Q: The target is phosphoglycerate mutase from an unclassified Roseivirga: MKRIALLLFISALAINVNAQTDVTTFILVRHAEKSKDDPRDPSLSEEGIKRAESLNKILMQADIAALYSTPYKRTKSTVQPIADAKGLEINIYDPRSADFLKDIMEKHKGKTVVISGHSNTTPLVANLLTGSDQFKQLSEDDYSKIYMVSVSEIGKGTATILTY

The starting nanobody, numbered sequentially along its chain, is: QVQLVESGGGLVQPGGSLRLSCAASRSNSIFPIMGWYRQAPGKERESVASHGYFGSTKYADSVKGRFTISRDNAKNTVYLQMNSLKPEDTAVYYCTTKDPVDGSLSWGQGTQVTVSS

Predicted complex (target, then binder):
């Protein structure tokens, strides 16, 4: 009687522990500082390169499962140091698509992903994950924000903003 | 290419009401901001109202308290309820969406609203 009850409690606890691993962490950044070498697709400036290296240092101990970028040099280059250090590919996403966050969640549920975007698209992704309109377009000179969003269900995430 | 289809315009007496609607036709897309502009004869286009995806709203001072913007995300449709209409509200009303990447506006063909006694 007592031994059977203990095994049932262990099984119930194991089920609950598995449910707790379904929190997905989204780390959202705008691309780092850009140069003026190409008006349509500028590369990172010297300051931007240093910022991308700083981002990698900040995230060095994080277990990053995937990297996502829009198809621009500056957004890809912002996460390139992380890609090199962790042996990860940079996946391309379309922030206009209704499906990209669902696709990321299906692929990386319970894990941590980094998403590189733009002054308007990075707060948009934070809004979509949190189900809010609270995050505004970043000012043109603000490259310093990290949005950390913990998500069990898209539209119900909780955001913390850091500065680097 | 976003297609925007407005409806609901017409001729109404001062103090009357109209309800405009606008559907965006591009499938599988998020429209983070949808809104309305208007252009009266001889004037520049002006913003009237905008609606965020999750319920935030913004109104021009000239329409506050009289106009209400609402949105149905499942239908990608935005509505403008226009009450207590004045002759000054006479204009072509344009539905808009804002591109989430480059910030450019897409425009519908416009629907005429005429407030006349």
């Amino acid at each position: 009687m007592k031994r059977i009850a203990l095994l049932l409690f262990i099984s119930a606890l194991a089920i609950n522990v598995n449910a707790q691993t379904d929190v997905t962490t989204f780390i959202l950044v705008r691309h780092a500082e850009k140069s003026k070498d190409d008006p349509r697709d500028p590369s990172l400036s010297e300051e931007g390169i240093k910022r991308a290296e700083s981002l990698n240092k900040i995230l060095m101990q994080a277990d990053i499962a995937a990297l996502y970028s829009t198809p621009y040099k500056r957004t890809k280059s912002t996460v390139q140091p992380i890609a090199d250090a962790k042996g990860l590919e940079i996946n391309i996403y379309d922030p206009r698509s209704a499906d990209f966050l669902k696709d990321i969640m299906e692929k990386h549920k319970g894990k941590t992903v980094v998403i590189s975007g733009h002054s308007n698209t990075t707060p948009l992704v934070a809004n979509l994950l949190t189900g809010s309109d609270q995050f505004k377009q970043l000012s043109e000179d603000d490259y310093s924000k990290i949005y950390m969003v913990s998500v069990s269900e898209i539209g119900k995430g909780t955001a913390t903003i850091l500065t680097y | 290419q976003v297609q925007l289809v407005e409806s609901g315009g017409g001729l109404v007496q001062p103090g009357g009401s109209l309800r405009l609607s606008c559907a965006a036709s591009r499938s599988n897309s998020i429209f983070p901001i949808m809104g309305w502009y208007r252009q009266a004869p001889g004037k520049e286009r002006e913003s009237v109202a905008s609606h965020g995806y999750f319920g935030s709203t913004k109104y021009a001072d000239s329409v506050k308290g009289r106009f209400t913007i609402s949105r149905d995300n499942a239908k990608n449709t935005v509505y403008l309820q226009m009450n207590s209409l004045k002759p000054e509200d006479t204009a072509v009303y344009y539905c808009t969406t804002k591109d989430p990447v480059d910030g450019s506006l897409s425009w519908g063909q416009g629907t005429q609203v005429t407030v006349s006694s």

A: All structures and outcomes here are computed, not measured, and each effect comes from comparing predicted interfaces.

Q: The first candidate makes P100A and V101L in the binder's CDR3. Pro100 rests on target Arg96, Val101 on Pro95 and Arg96, and both make backbone hydrogen bonds to Asn120. Could these changes weaken the interaction?

A: Unlikely; they are predicted to strengthen it greatly, making this the best design so far. Ala100 loses its hydrogen bond, but Leu101 additionally reaches target Thr70 and Tyr72. Target Arg96 gains packing from binder Asp99 and a salt bridge from binder Asp102. Leucine's longer reach probably helps, though removing the rigid proline may also matter.

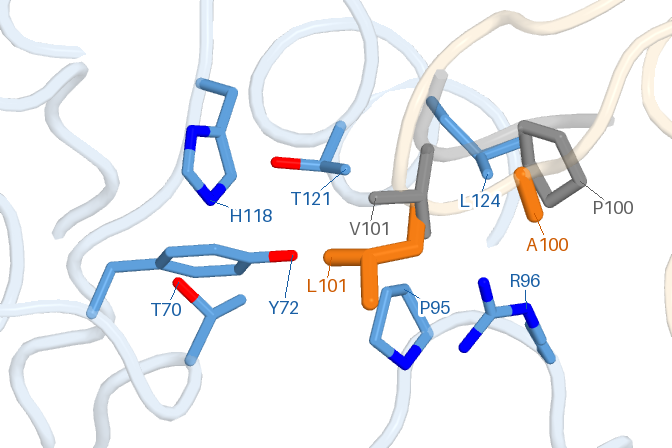
V101L and P100A near target Thr70, Tyr72, Pro95 and Arg96, with old side chains gray, new ones orange and target residues blue. The close-ups each come from a single predicted structure, whose polar contacts are dashed; a bond that most other predictions lack is treated as absent in the text.

Q: Binder Asn28 hydrogen-bonds to target Ala98 and Asp99. Binder Ile30 pairs backbones with target Arg96 and touches Ser97, Ala98, Leu124 and Leu128. Do N28V and I30R make the binder stickier?

A: No, it is predicted to be far less sticky, and cannot be reliably placed on the target. Valine lacks asparagine's hydrogen-bonding side chain, and arginine brings charge to a largely nonpolar patch; either could be responsible.

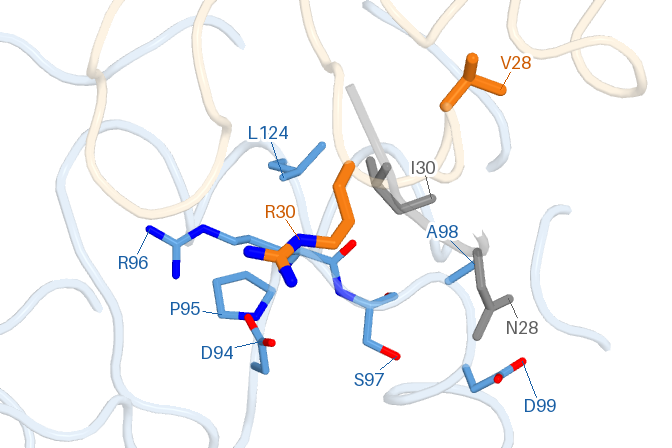
I30R and N28V, overlaid on the earlier pose, near target Arg96, Ala98 and Asp99.

Q: Binder Asp99 forms a salt bridge with target Arg96, while binder Gly103 grazes target Asn120. What do D99L and G103R do to affinity?

A: They sharply lower predicted affinity. Leu99 still touches Arg96 but cannot pair with its charge, and Arg103 sits near target Lys34, another positive residue. Binder Leu101 also loses target Thr70, Tyr72 and Asn120. Lost attraction and added repulsion plausibly unsettle the loop.

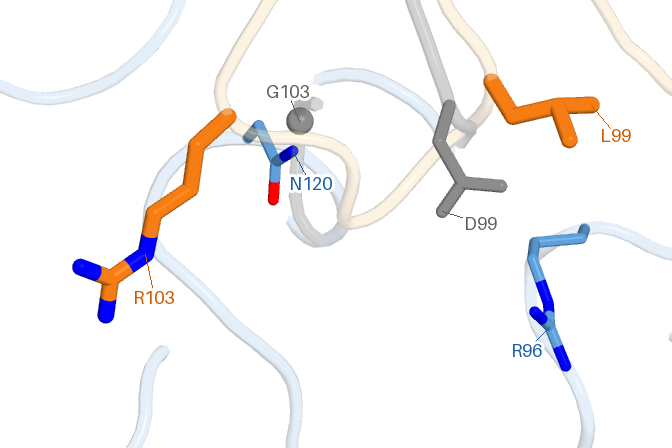
D99L and G103R with target Arg96 and Asn120.

Q: Binder Pro32 sits against target Leu124. Binder Phe54 covers target Asn127, Leu128 and Gly131 through Asp133, with a backbone hydrogen bond to Asp133. Summarise the consequence of P32N with F54V.

A: Greatly reduced binding is predicted, with no dependable arrangement of the complex. A polar residue at 32 and a smaller one at 54 may both sacrifice nonpolar contact.

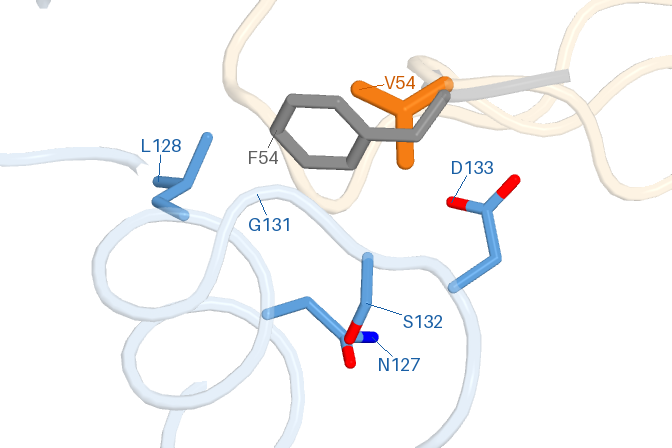
F54V, overlaid on the earlier pose, near target Asn127, Leu128 and Asp133.

Q: F54L replaces that same phenylalanine, and K98Q replaces a binder lysine that only brushes target Gln137. Is the pair a gain or a loss?

A: A predicted gain, and it becomes the best design so far. Leu54 keeps target Asn127, Leu128 and Ser132 but gives up Gly131 and Asp133. Gln98 makes no consistent contact, and binder Asp102 loses its salt bridge. These contacts do not explain the improvement.

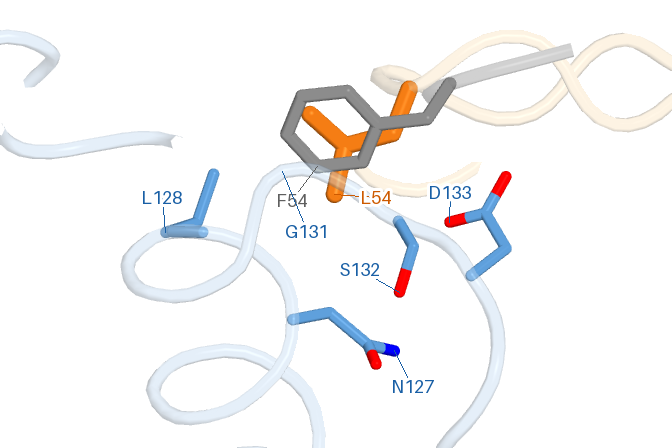
F54L with target Asn127, Leu128 and Ser132.

Q: Binder Pro32 meets target Leu124, while binder Leu101 touches target Thr70, Tyr72, Pro95, Arg96 and Asn120. Could P32Y with L101I weaken the interaction?

A: Yes, it is predicted to weaken it severely, leaving the binder's placement uncertain. Tyrosine may be too bulky at 32, or isoleucine, which branches closer to the backbone, may fit poorly where leucine sits.

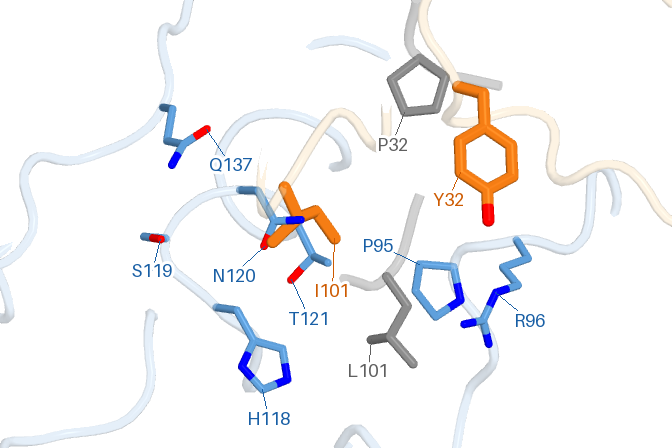
L101I and P32Y, overlaid on the earlier pose, near target Pro95, Arg96 and Asn120.

Q: Binder Asn28 hydrogen-bonds to target Ala98 and Asp99, and the binder's own Asp99 pairs with target Arg96. Do N28W and D99W make it stickier?

A: No, much less sticky in the prediction, and no trustworthy complex emerges. Two large aromatic side chains replace small polar ones, removing the charge partner for Arg96 and possibly crowding the interface.

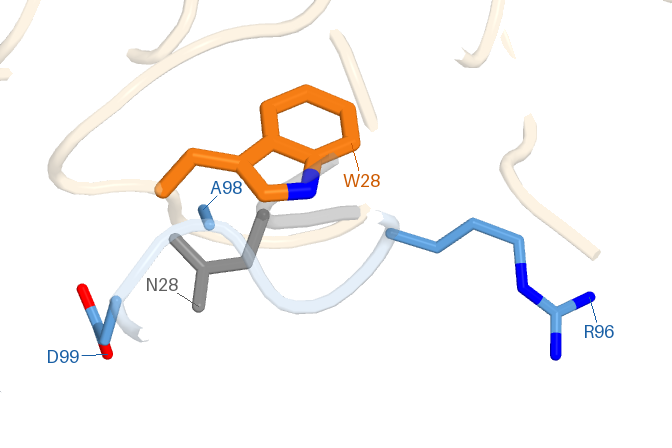
N28W with target Arg96, Ala98 and Asp99.

Q: Binder Ile30 now lies against target Ser97, Ala98 and Leu128 while bonding to the Arg96 backbone. Binder Gly55 just skims target Asp133. What do I30V and G55Y do to affinity?

A: Predicted affinity falls steeply, and the new contacts cannot be read reliably. Valine may leave a gap, or the CDR2 loop may need glycine's small size and flexibility.

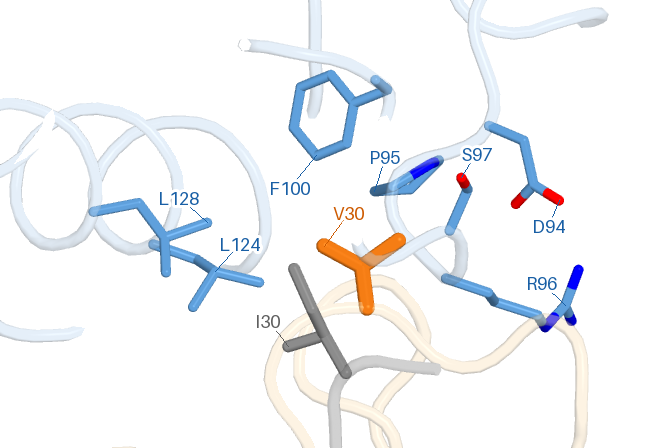
I30V, overlaid on the earlier pose, near target Arg96, Ser97 and Leu128.

Q: Binder Leu54 contacts target Asn127, Leu128 and Ser132, and binder Leu101 nestles against target Thr70, Tyr72, Pro95 and Arg96. Summarise the effect of L54V with L101V.

A: Much weaker binding is expected. Val54 shifts to target Gly131 through Asp133, and Val101 keeps only Arg96 and the backbone bond to Asn120. Binder Ser56 loses a hydrogen bond to Asp133, and binder Asp99 its packing on Arg96. Valine seems too short to reach what either leucine covers.

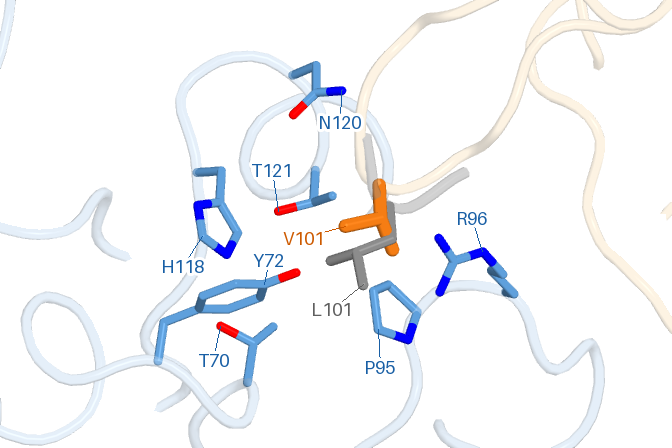
L101V with target Thr70, Tyr72, Pro95 and Arg96.

Q: Binder Ser29 hardly meets target Arg96 and Ala98, while binder Leu54 rests on target Asn127, Leu128 and Ser132. Is S29R with L54V a gain or a loss?

A: A predicted loss. Arg29 presses against Arg96, putting like charges together, although binder Arg26 is no longer close to it. Val54 again trades Asn127 and Leu128 for Gly131 and Asp133. Repulsion, poorer packing or both could account for it.

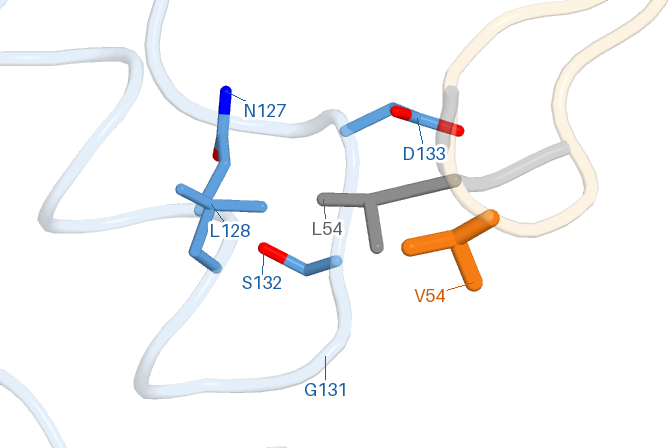
L54V with target Asn127, Leu128, Gly131 and Asp133.

Q: Binder Ser56 hydrogen-bonds to target Asp133, and binder Asp99 holds the salt bridge to target Arg96. Could S56R with D99Q weaken the interaction?

A: Yes, a large weakening is predicted, without a credible bound position. Glutamine cannot supply the negative charge, and arginine, although complementary to Asp133 in charge, may be too long to replace serine.

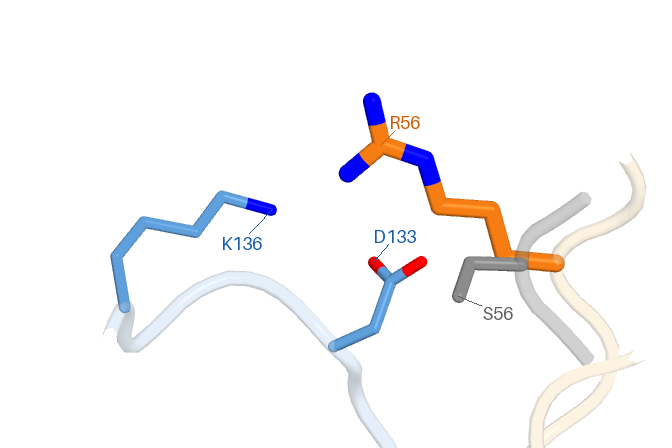
S56R with target Asp133 and Lys136.

Q: Binder Ile30 leans on target Ser97, Ala98 and Leu128, and binder Leu101 on target Thr70, Tyr72, Pro95 and Arg96. Do I30L and L101V make the binder stickier?

A: No, it is modelled as far less sticky. Leu30 keeps the backbone bond to Arg96 and exchanges Ser97 for target Leu124, while Val101 loses Thr70 and Tyr72. The shorter side chain at 101 looks the likelier cause.

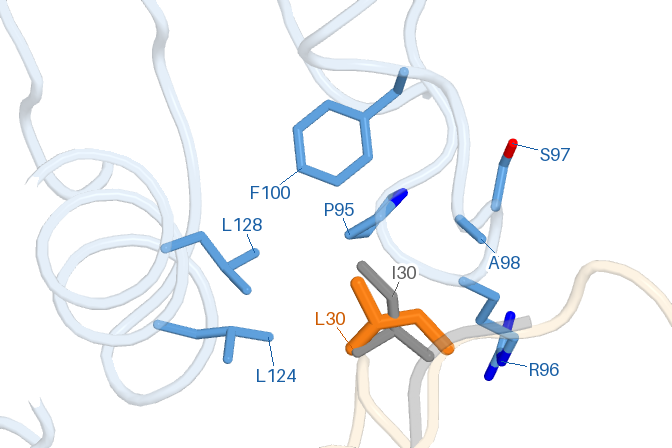
I30L with target Arg96, Ala98, Leu124 and Leu128.

Q: I30L, replacing the same isoleucine, now comes with G52S, at a binder glycine in faint contact with target Asp133. What does this pair do to affinity?

A: It raises predicted affinity and becomes the best design so far. Ser52 hydrogen-bonds to Asp133, which binder Leu54 now touches too. Leu30 keeps target Leu128 and the Arg96 backbone bond. Binder Ser56 loses some contact with Asp133, and binder Leu101 loses target Thr70. The new hydroxyl may drive the gain, though its effect is not isolated. Leu30 being tolerated here also suggests that Val101 hurts the previous candidate.

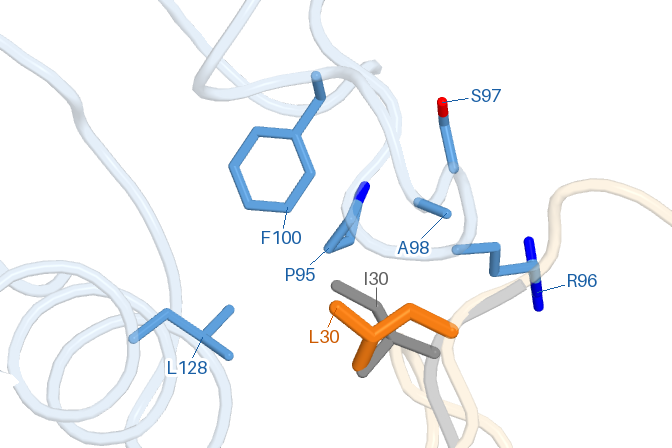
I30L with target Arg96, Ser97, Ala98 and Leu128.

Q: Binder Leu30 touches target Leu128 and bonds to the Arg96 backbone, and binder Gly103 lies at the edge of target Asn120. Summarise the consequence of L30S with G103M.

A: Computed binding is greatly reduced, and the interface is unresolved. Serine probably gives up nonpolar contact with Leu128, while methionine may crowd or constrain CDR3.

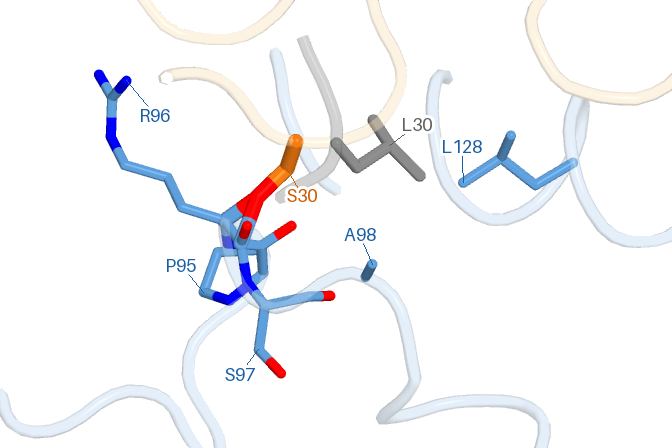
L30S with target Arg96, Ala98 and Leu128.

Q: Binder Pro32 abuts target Leu124, and binder Leu101 meets target Tyr72, Pro95, Arg96 and Asn120. Is P32L with L101F a gain or a loss?

A: A large predicted loss, with no reliable docking. Both replacements are nonpolar, which suggests that size and shape matter at one or both sites.

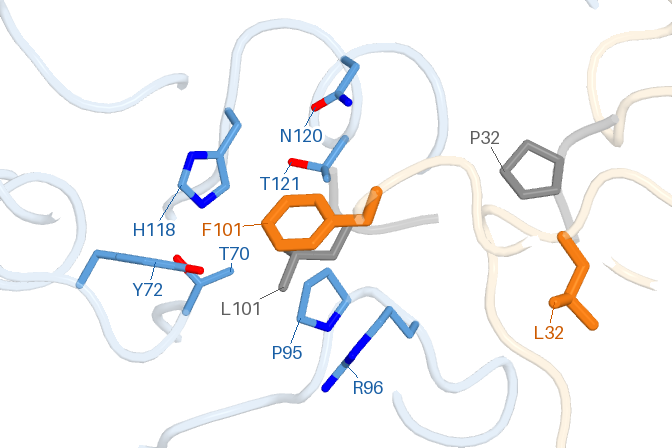
L101F and P32L with target Tyr72, Pro95, Arg96 and Asn120.

Q: P32F and L101A replace the same proline on target Leu124 and the same leucine beside target Tyr72. Could they weaken the interaction?

A: Yes, they are expected to weaken it greatly, and the binder's position is again uncertain. Phenylalanine may overfill the proline's space, while alanine probably leaves the leucine's space empty.

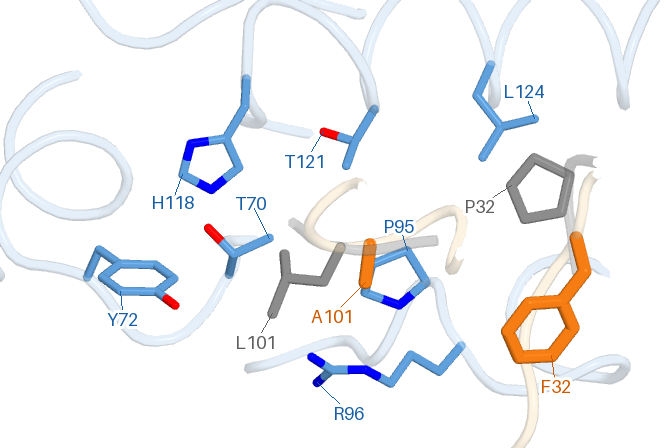
L101A and P32F, overlaid on the earlier pose, near target Tyr72, Pro95 and Leu124.

Q: Binder Asp99 pairs with target Arg96, and binder Ala100 lies against target Pro95 and Arg96. Do D99E and A100Y make the binder stickier?

A: No, far less sticky by prediction, with no convincing bound structure. Glutamate keeps the charge, so its extra length or tyrosine's bulk may be what disrupts the fit.

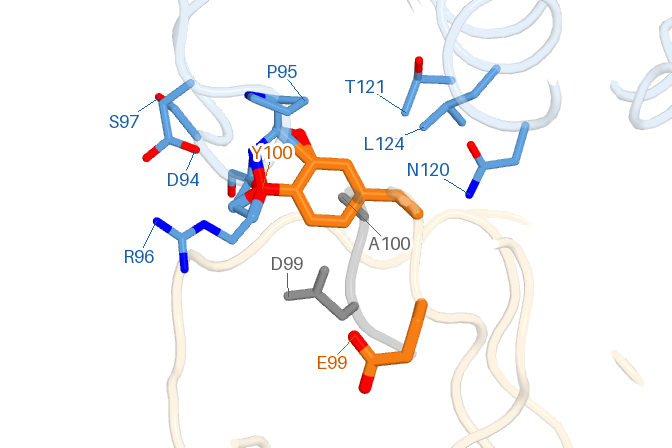
A100Y and D99E with target Pro95, Arg96 and Asn120.

Q: Which design is best overall?

A: The one carrying I30L, G52S, F54L, K98Q, P100A and V101L. It is predicted to bind far better than the starting nanobody, with a confidently modelled interface.

Its sequence is: QVQLVESGGGLVQPGGSLRLSCAASRSNSLFPIMGWYRQAPGKERESVASHSYLGSTKYADSVKGRFTISRDNAKNTVYLQMNSLKPEDTAVYYCTTQDALDGSLSWGQGTQVTVSS

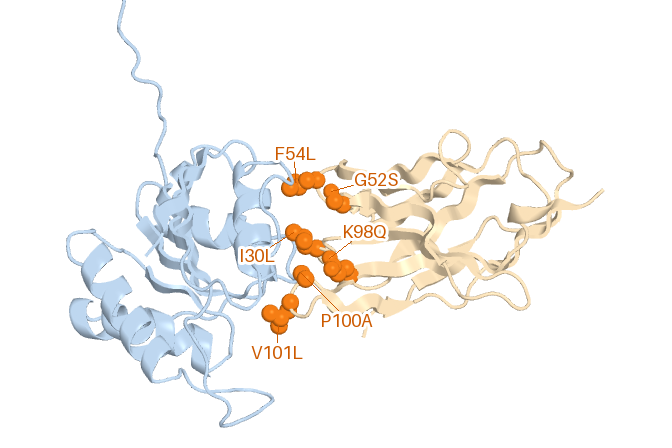
The whole final complex, with the target pale blue, the binder pale orange and side chains that differ from the start as orange spheres.

Q: What does this target want from a binder?

A: The changes come in pairs, so preferences at single positions are inferences. In CDR3, the predictions favor a close fit around target Arg96: aspartate at binder position 99 for the salt bridge, a small residue such as alanine at 100, and leucine at 101 to reach target Tyr72 and Pro95.

In CDR1, they favor asparagine at 28 for hydrogen bonds to target Ala98 and Asp99, leucine or isoleucine at 30 against target Leu128, and compact proline at 32 against target Leu124. In CDR2, they favor leucine at 54 over target Asn127 and Leu128, with small hydrogen-bond donors, serines at 52 and 56, facing target Asp133.

They disfavor candidates that replace binder Pro32 or Asp99, shorten or reshape Leu101, put valine at 54, bring more positive charge near target Arg96, or swap small interface residues for bulky ones.